Biochemist: This site mixes aromatic rings with charged side chains and glycine-rich loops, so a binder must cover greasy surface without stranding polar groups. The target is a Dermacoccaceae lipoprotein with a Yx(FWY)xxD motif.

Its sequence is: MGAAGLMATLAACGSSGSSGVSAPAASSGMATSAGSKAPATSATLKVAKTSLGEVVVGPNGRTAYMFGKDVKNSGKSSCTGPCLSYWPPVTTTGALKAIGVSGKVGTITTADGKKQVTLGGWPLYYYAGDGAAGDVKGQGNERFGGVWRALTAGGAEVTATAPPSSTGGGGKGGYSY

The starting 65-residue minibinder is: QSEFEKFEEYFVSKLEEEPDAAELKRMFIEMPSEDLREFYRRYKGLSAEELIRRFREFFREKKRQ

Structural biologist: All structures and binding effects here are computed estimates, untested by experiment. Each step is compared with the parent sequence, the best design so far.

Biochemist: Would you expect phenylalanine 28 to tryptophan to improve, impair or maintain binding?

Structural biologist: It likely impairs it. From the binder's second helix, Phe28 rests against target Tyr86 and Phe144, while its backbone hydrogen-bonds to target Arg143. Tryptophan keeps all this and adds packing against Arg143, so the contacts don't explain the decline. Perhaps the larger ring fits less comfortably.

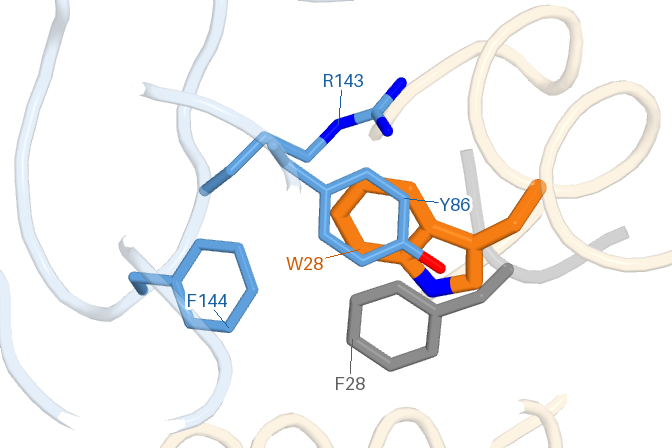
Phenylalanine 28 to tryptophan, with the old side chain gray, the new one orange, and target Tyr86, Arg143 and Phe144 blue. Here and below, any dashes link polar atoms that lie close in one sampled model; the description keeps to bonds found in a majority of the models.

Biochemist: What happens with lysine 25 to methionine plus phenylalanine 28 to asparagine?

Structural biologist: Binding probably deteriorates sharply. Methionine loses lysine's hydrogen bond to the backbone of target Ser85. Asparagine hydrogen-bonds to target Tyr86 and Arg143 but abandons Phe144, and binder Ser33 loses its hydrogen bonds. New polar contacts may be poor compensation for an aromatic ring, though either substitution could be responsible.

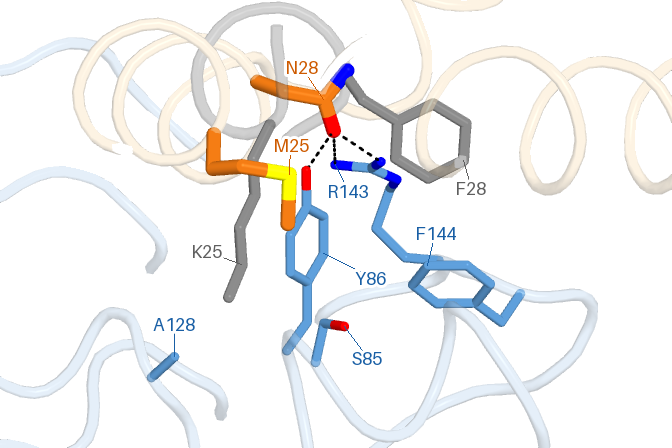
Phenylalanine 28 to asparagine and lysine 25 to methionine, with target Ser85, Tyr86, Arg143 and Phe144.

Biochemist: Does it hurt to combine glutamate 5 to leucine, leucine 15 to glycine, glutamate 16 to serine and leucine 36 to alanine?

Structural biologist: Yes, predicted binding weakens. The binder shifts, losing the salt bridge from its Glu5 to target Lys69 and the hydrogen bond from its Glu16 to target Ser85. The two original leucines only graze the target, though trimming them could loosen the binder's fold.

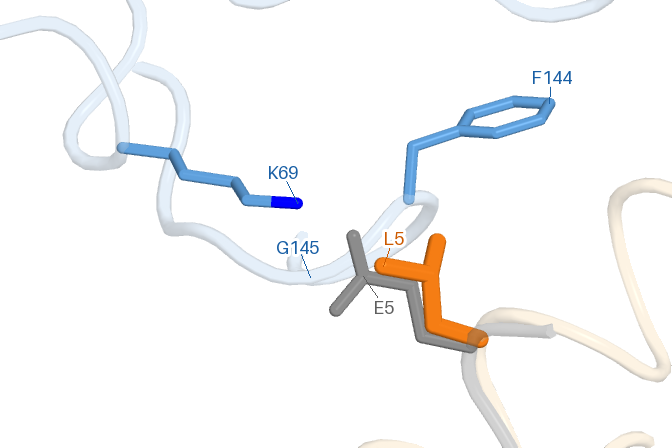
Glutamate 5 to leucine near target Lys69, Phe144 and Gly145, with the old binder overlaid on the new pose.

Biochemist: What is your estimate for glutamate 8 to leucine with serine 13 to glutamine?

Structural biologist: They likely impair binding severely. In the first helix, binder Glu8 lies against target Arg143 and Phe144 and hydrogen-bonds to the latter's backbone, while binder Ser13 just brushes target Pro82. Leucine cannot make that bond, but the variant has no reliable placement to inspect.

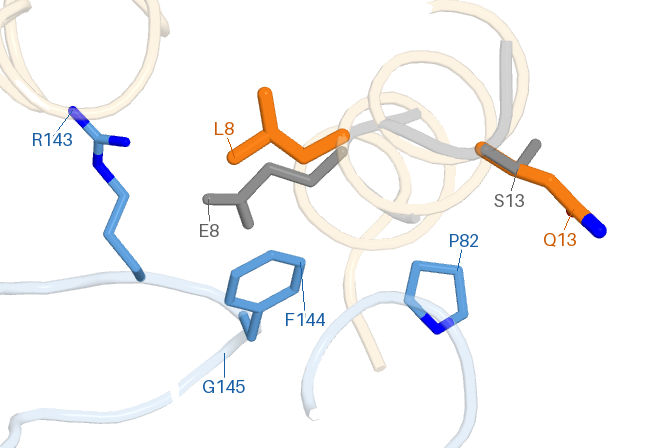
Glutamate 8 to leucine and serine 13 to glutamine, overlaid on the earlier pose near target Pro82, Arg143 and Phe144.

Biochemist: What happens with tyrosine 10 to phenylalanine, valine 12 to tyrosine, isoleucine 29 to leucine and serine 33 to aspartate?

Structural biologist: Binding probably falls steeply, and the binder's placement becomes uncertain. In the parent sequence, Val12 nestles among target Pro82, Tyr86 and Phe144, Ile29 covers target Tyr86, Ala128 and Gly129, and Ser33 hydrogen-bonds to target Arg143 and the Glu142 backbone. Binder Tyr10 makes no lasting contact. Tyrosine might overcrowd position 12, but no single cause is isolated.

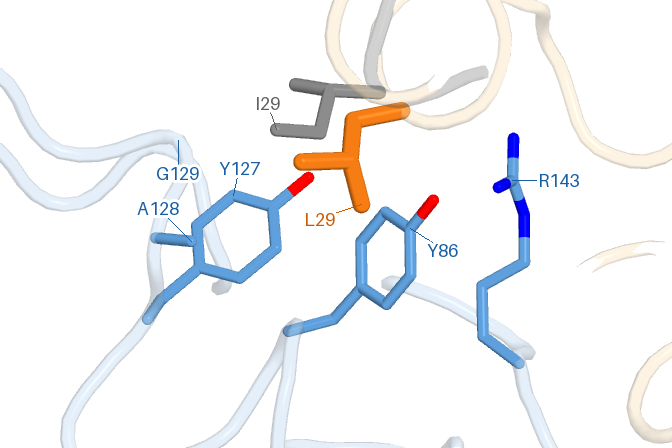
Isoleucine 29 to leucine, overlaid on the earlier pose near target Tyr86, Ala128 and Gly129.

Biochemist: Does lysine 63 to arginine hurt binding?

Structural biologist: No, it is predicted to help, and it enters the parent sequence. The lysine, in the fourth helix, has no stable target partner. Arginine only skims target Tyr175, but binder Pro32 and Phe59 now press against that ring and binder Asp35 hydrogen-bonds to it. The benefit may therefore be indirect.

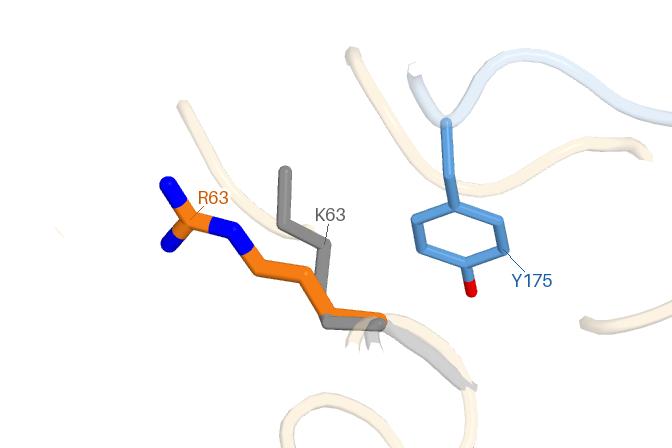
Lysine 63 to arginine near target Tyr175, with the old binder overlaid on the new pose.

Biochemist: Would isoleucine 29 to phenylalanine with methionine 31 to isoleucine improve, impair or maintain binding?

Structural biologist: They likely impair it greatly, leaving no trustworthy complex. Phenylalanine may be too bulky where isoleucine meets target Ala128 and Gly129. Alternatively, a branched residue at 31 may distort the binder loop whose backbone hydrogen-bonds to target Arg143.

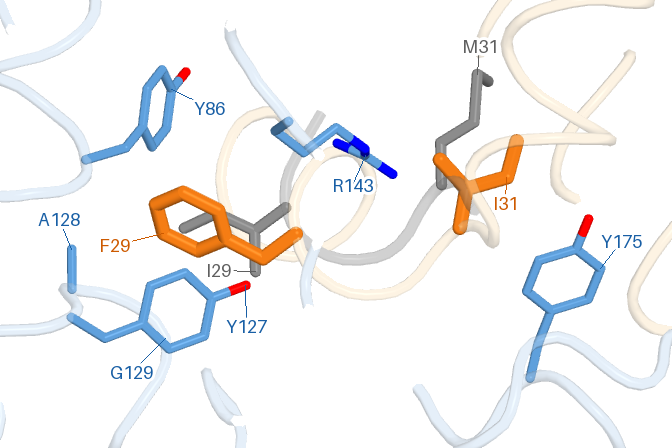
Isoleucine 29 to phenylalanine and methionine 31 to isoleucine, with target Tyr86, Ala128, Gly129 and Arg143.

Biochemist: What happens when the binder carries glutamate 8 to tyrosine and arginine 63 to methionine?

Structural biologist: Binding probably deteriorates badly, with no dependable arrangement. Tyrosine may fail to reproduce glutamate's bond to the target Phe144 backbone, while methionine might unsettle the contacts around target Tyr175. Their effects can't be separated.

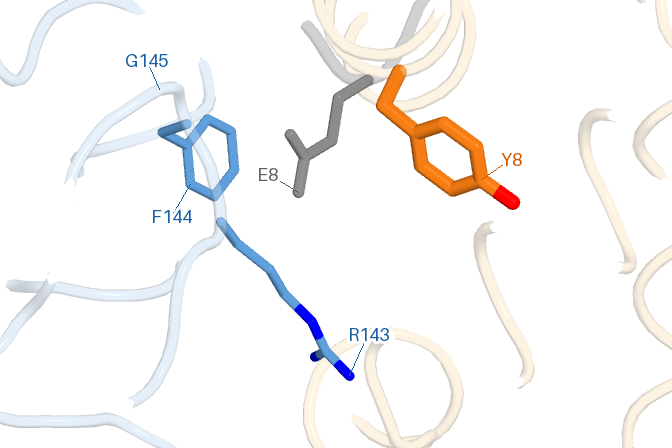
Glutamate 8 to tyrosine, with target Arg143, Phe144 and Gly145.

Biochemist: Does serine 13 to lysine with lysine 62 to phenylalanine hurt?

Structural biologist: Yes, modelled binding suffers. Binder Lys13 gains packing against target Pro82, but position 62 lets go of target Tyr175, as do binder Pro32, Asp35 and Phe59. Losing that cluster plausibly outweighs the gain.

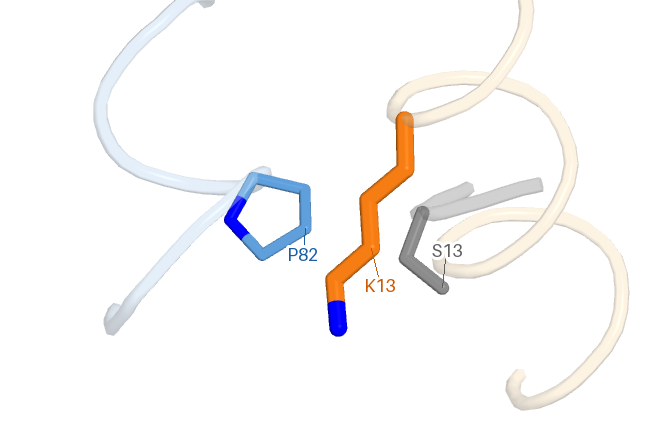
Serine 13 to lysine beside target Pro82.

Biochemist: How would you estimate the effect of phenylalanine 4 to tyrosine with serine 33 to threonine?

Structural biologist: They likely improve binding, and both carry forward. In the third helix, threonine keeps serine's hydrogen bonds to target Arg143 and the Glu142 backbone. Neither ring at position 4 consistently meets the target, so the contacts leave this gain unexplained.

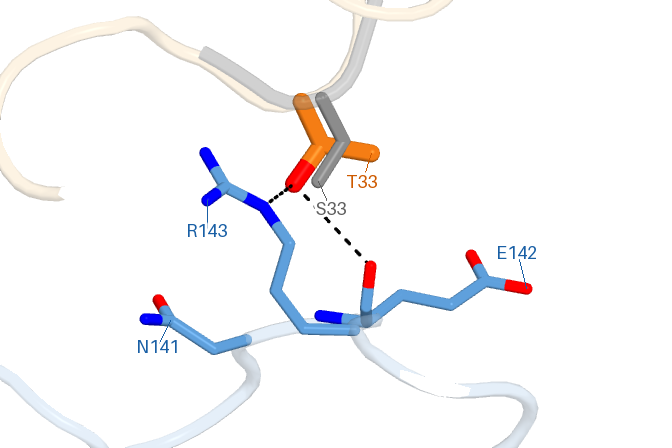
Serine 33 to threonine, with target Asn141, Glu142 and Arg143.

Biochemist: What happens with valine 12 to serine?

Structural biologist: Binding probably deteriorates. Serine still meets target Phe144 but gives up Pro82 and Tyr86, and several contacts with target Tyr175 disappear too. In this parent sequence, the smaller, polar side chain seems to leave a hydrophobic patch poorly covered.

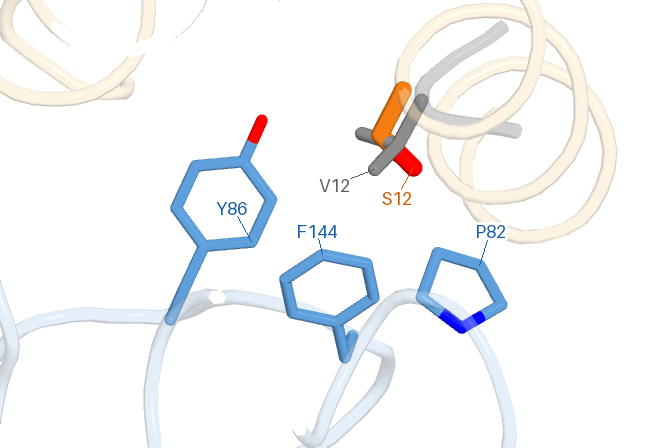
Valine 12 to serine, with target Pro82, Tyr86 and Phe144.

Biochemist: Does glutamate 8 to aspartate with glutamate 30 to tryptophan hurt?

Structural biologist: Yes, the predicted loss is large, and no convincing complex emerges. Aspartate keeps the charge but may be too short to reach the target Phe144 backbone. Binder Glu30 lightly touches target Tyr175 and Tyr177, where tryptophan's bulk could also interfere.

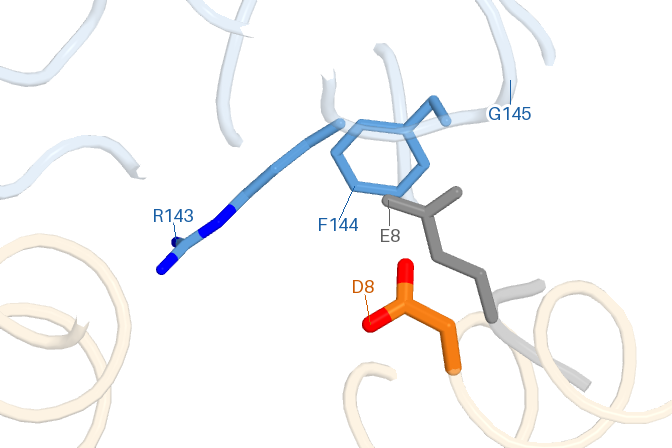
Glutamate 8 to aspartate, with target Arg143, Phe144 and Gly145.

Biochemist: Would glutamate 8 to phenylalanine improve, impair or maintain binding?

Structural biologist: It likely impairs it severely. This substitution alone leaves the binder without a reliable placement. Phenylalanine offers packing surface but neither charge nor a conventional hydrogen-bond acceptor, suggesting that glutamate's polar end matters beside target Arg143 and Phe144.

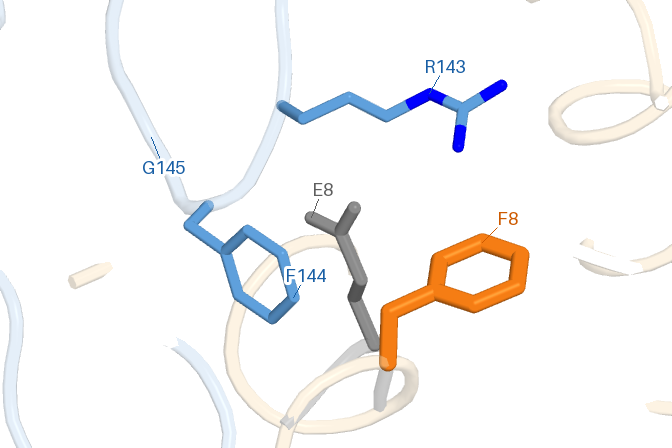
Glutamate 8 to phenylalanine, overlaid on the earlier pose near target Arg143, Phe144 and Gly145.

Biochemist: What happens with glutamate 8 to asparagine and lysine 25 to methionine?

Structural biologist: Binding probably drops sharply, and the new contacts are uncertain. Both original side chains hydrogen-bond to the target backbone, at Phe144 and Ser85 respectively. Asparagine is shorter and neutral, and methionine lacks the amino group, so both anchors may be lost.

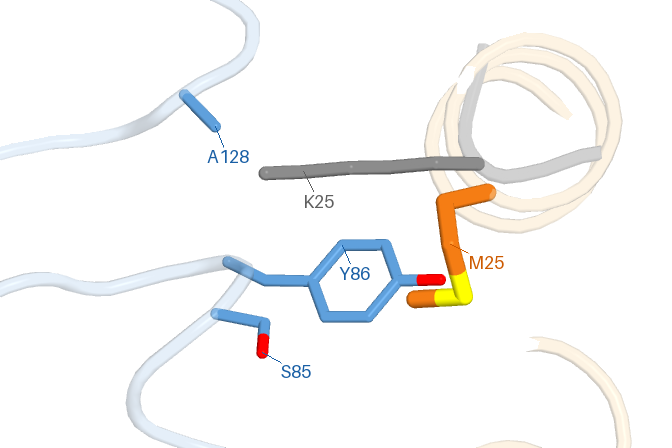
Lysine 25 to methionine, overlaid on the earlier pose near target Ser85, Tyr86 and Ala128.

Biochemist: Does it hurt to combine valine 12 to serine, glutamate 16 to leucine, lysine 44 to histidine and arginine 63 to lysine?

Structural biologist: No, it is expected to help, and all four carry forward. Binder Leu16 trades a hydrogen bond to target Ser85 for packing across Pro82, Ser85 and Tyr86, while binder Ser12 meets target Tyr86 and Phe144. Leucine may cover what valine vacates, which would explain why serine is tolerated here.

The restored binder Lys63 lies against target Tyr175 and Tyr177 and hydrogen-bonds to the Ser176 backbone. Binder His44, in a loop, has no steady partner, and binder Glu5 loses its salt bridge. No substitution earns the credit alone.

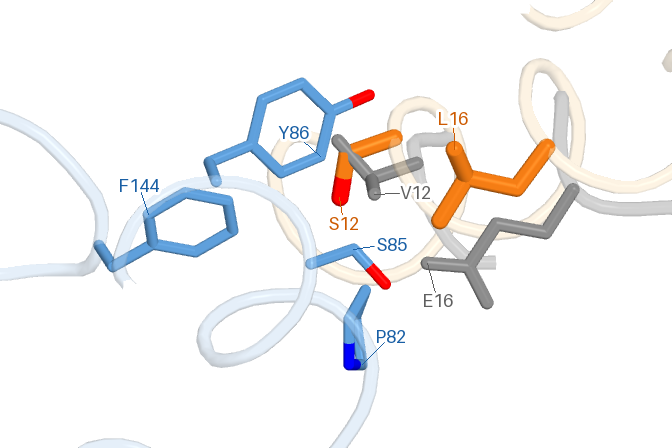
Valine 12 to serine and glutamate 16 to leucine, with target Pro82, Ser85, Tyr86 and Phe144.

Biochemist: What is your estimate for serine 12 to proline with isoleucine 29 to methionine?

Structural biologist: They likely impair binding greatly. Both positions keep their partners, and methionine even reaches target Tyr127. However, binder Glu8 loses its packing against target Phe144, and binder Thr33 and Arg37 lose their hydrogen bond and salt bridge to target Glu142. Proline may distort the first helix, though methionine could contribute.

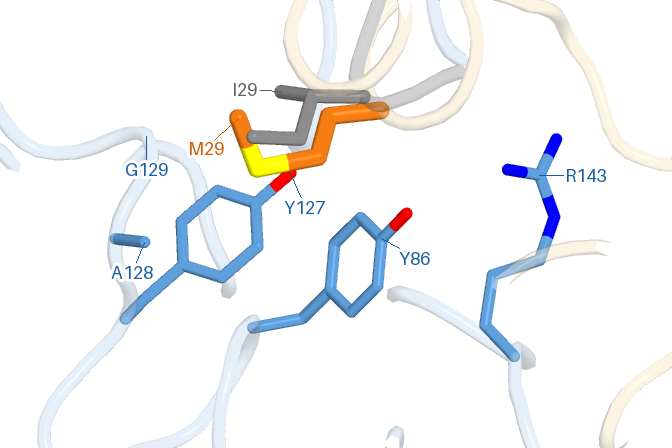
Isoleucine 29 to methionine, with target Tyr86, Tyr127, Ala128 and Gly129.

Biochemist: Which design comes out best overall?

Structural biologist: The one carrying Tyr4, Ser12, Leu16, Thr33 and His44, with position 63 back to lysine. It is predicted to bind far better than the starting design.

Its sequence is: QSEYEKFEEYFSSKLLEEPDAAELKRMFIEMPTEDLREFYRRYHGLSAEELIRRFREFFREKKRQ

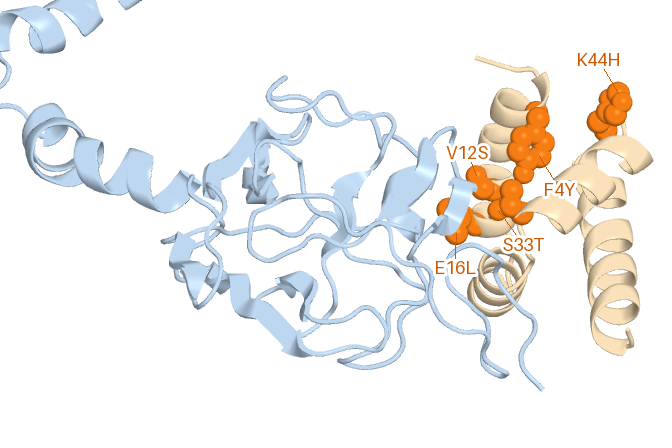
The final complex, with the target pale blue, the binder pale orange and side chains that differ from the start as orange spheres.

Biochemist: So what does this target want from a binder?

Structural biologist: The predictions favor covering target Tyr86 and its surroundings with binder Phe28, Ile29 and an aliphatic side chain at 12 or 16. Around that patch they favor polar anchors to the target backbone: glutamate at 8, lysine at 25 and a small hydroxyl side chain at 33. They also favor enclosing target Tyr175 with binder Pro32, Asp35, Phe59 and long basic residues at 62 and 63.

They disfavor replacing binder Glu8, enlarging Phe28, or making position 12 small and polar without nearby hydrophobic cover. Proline in the first helix and replacements for binder Ile29 also look risky, though that evidence comes only from combined substitutions.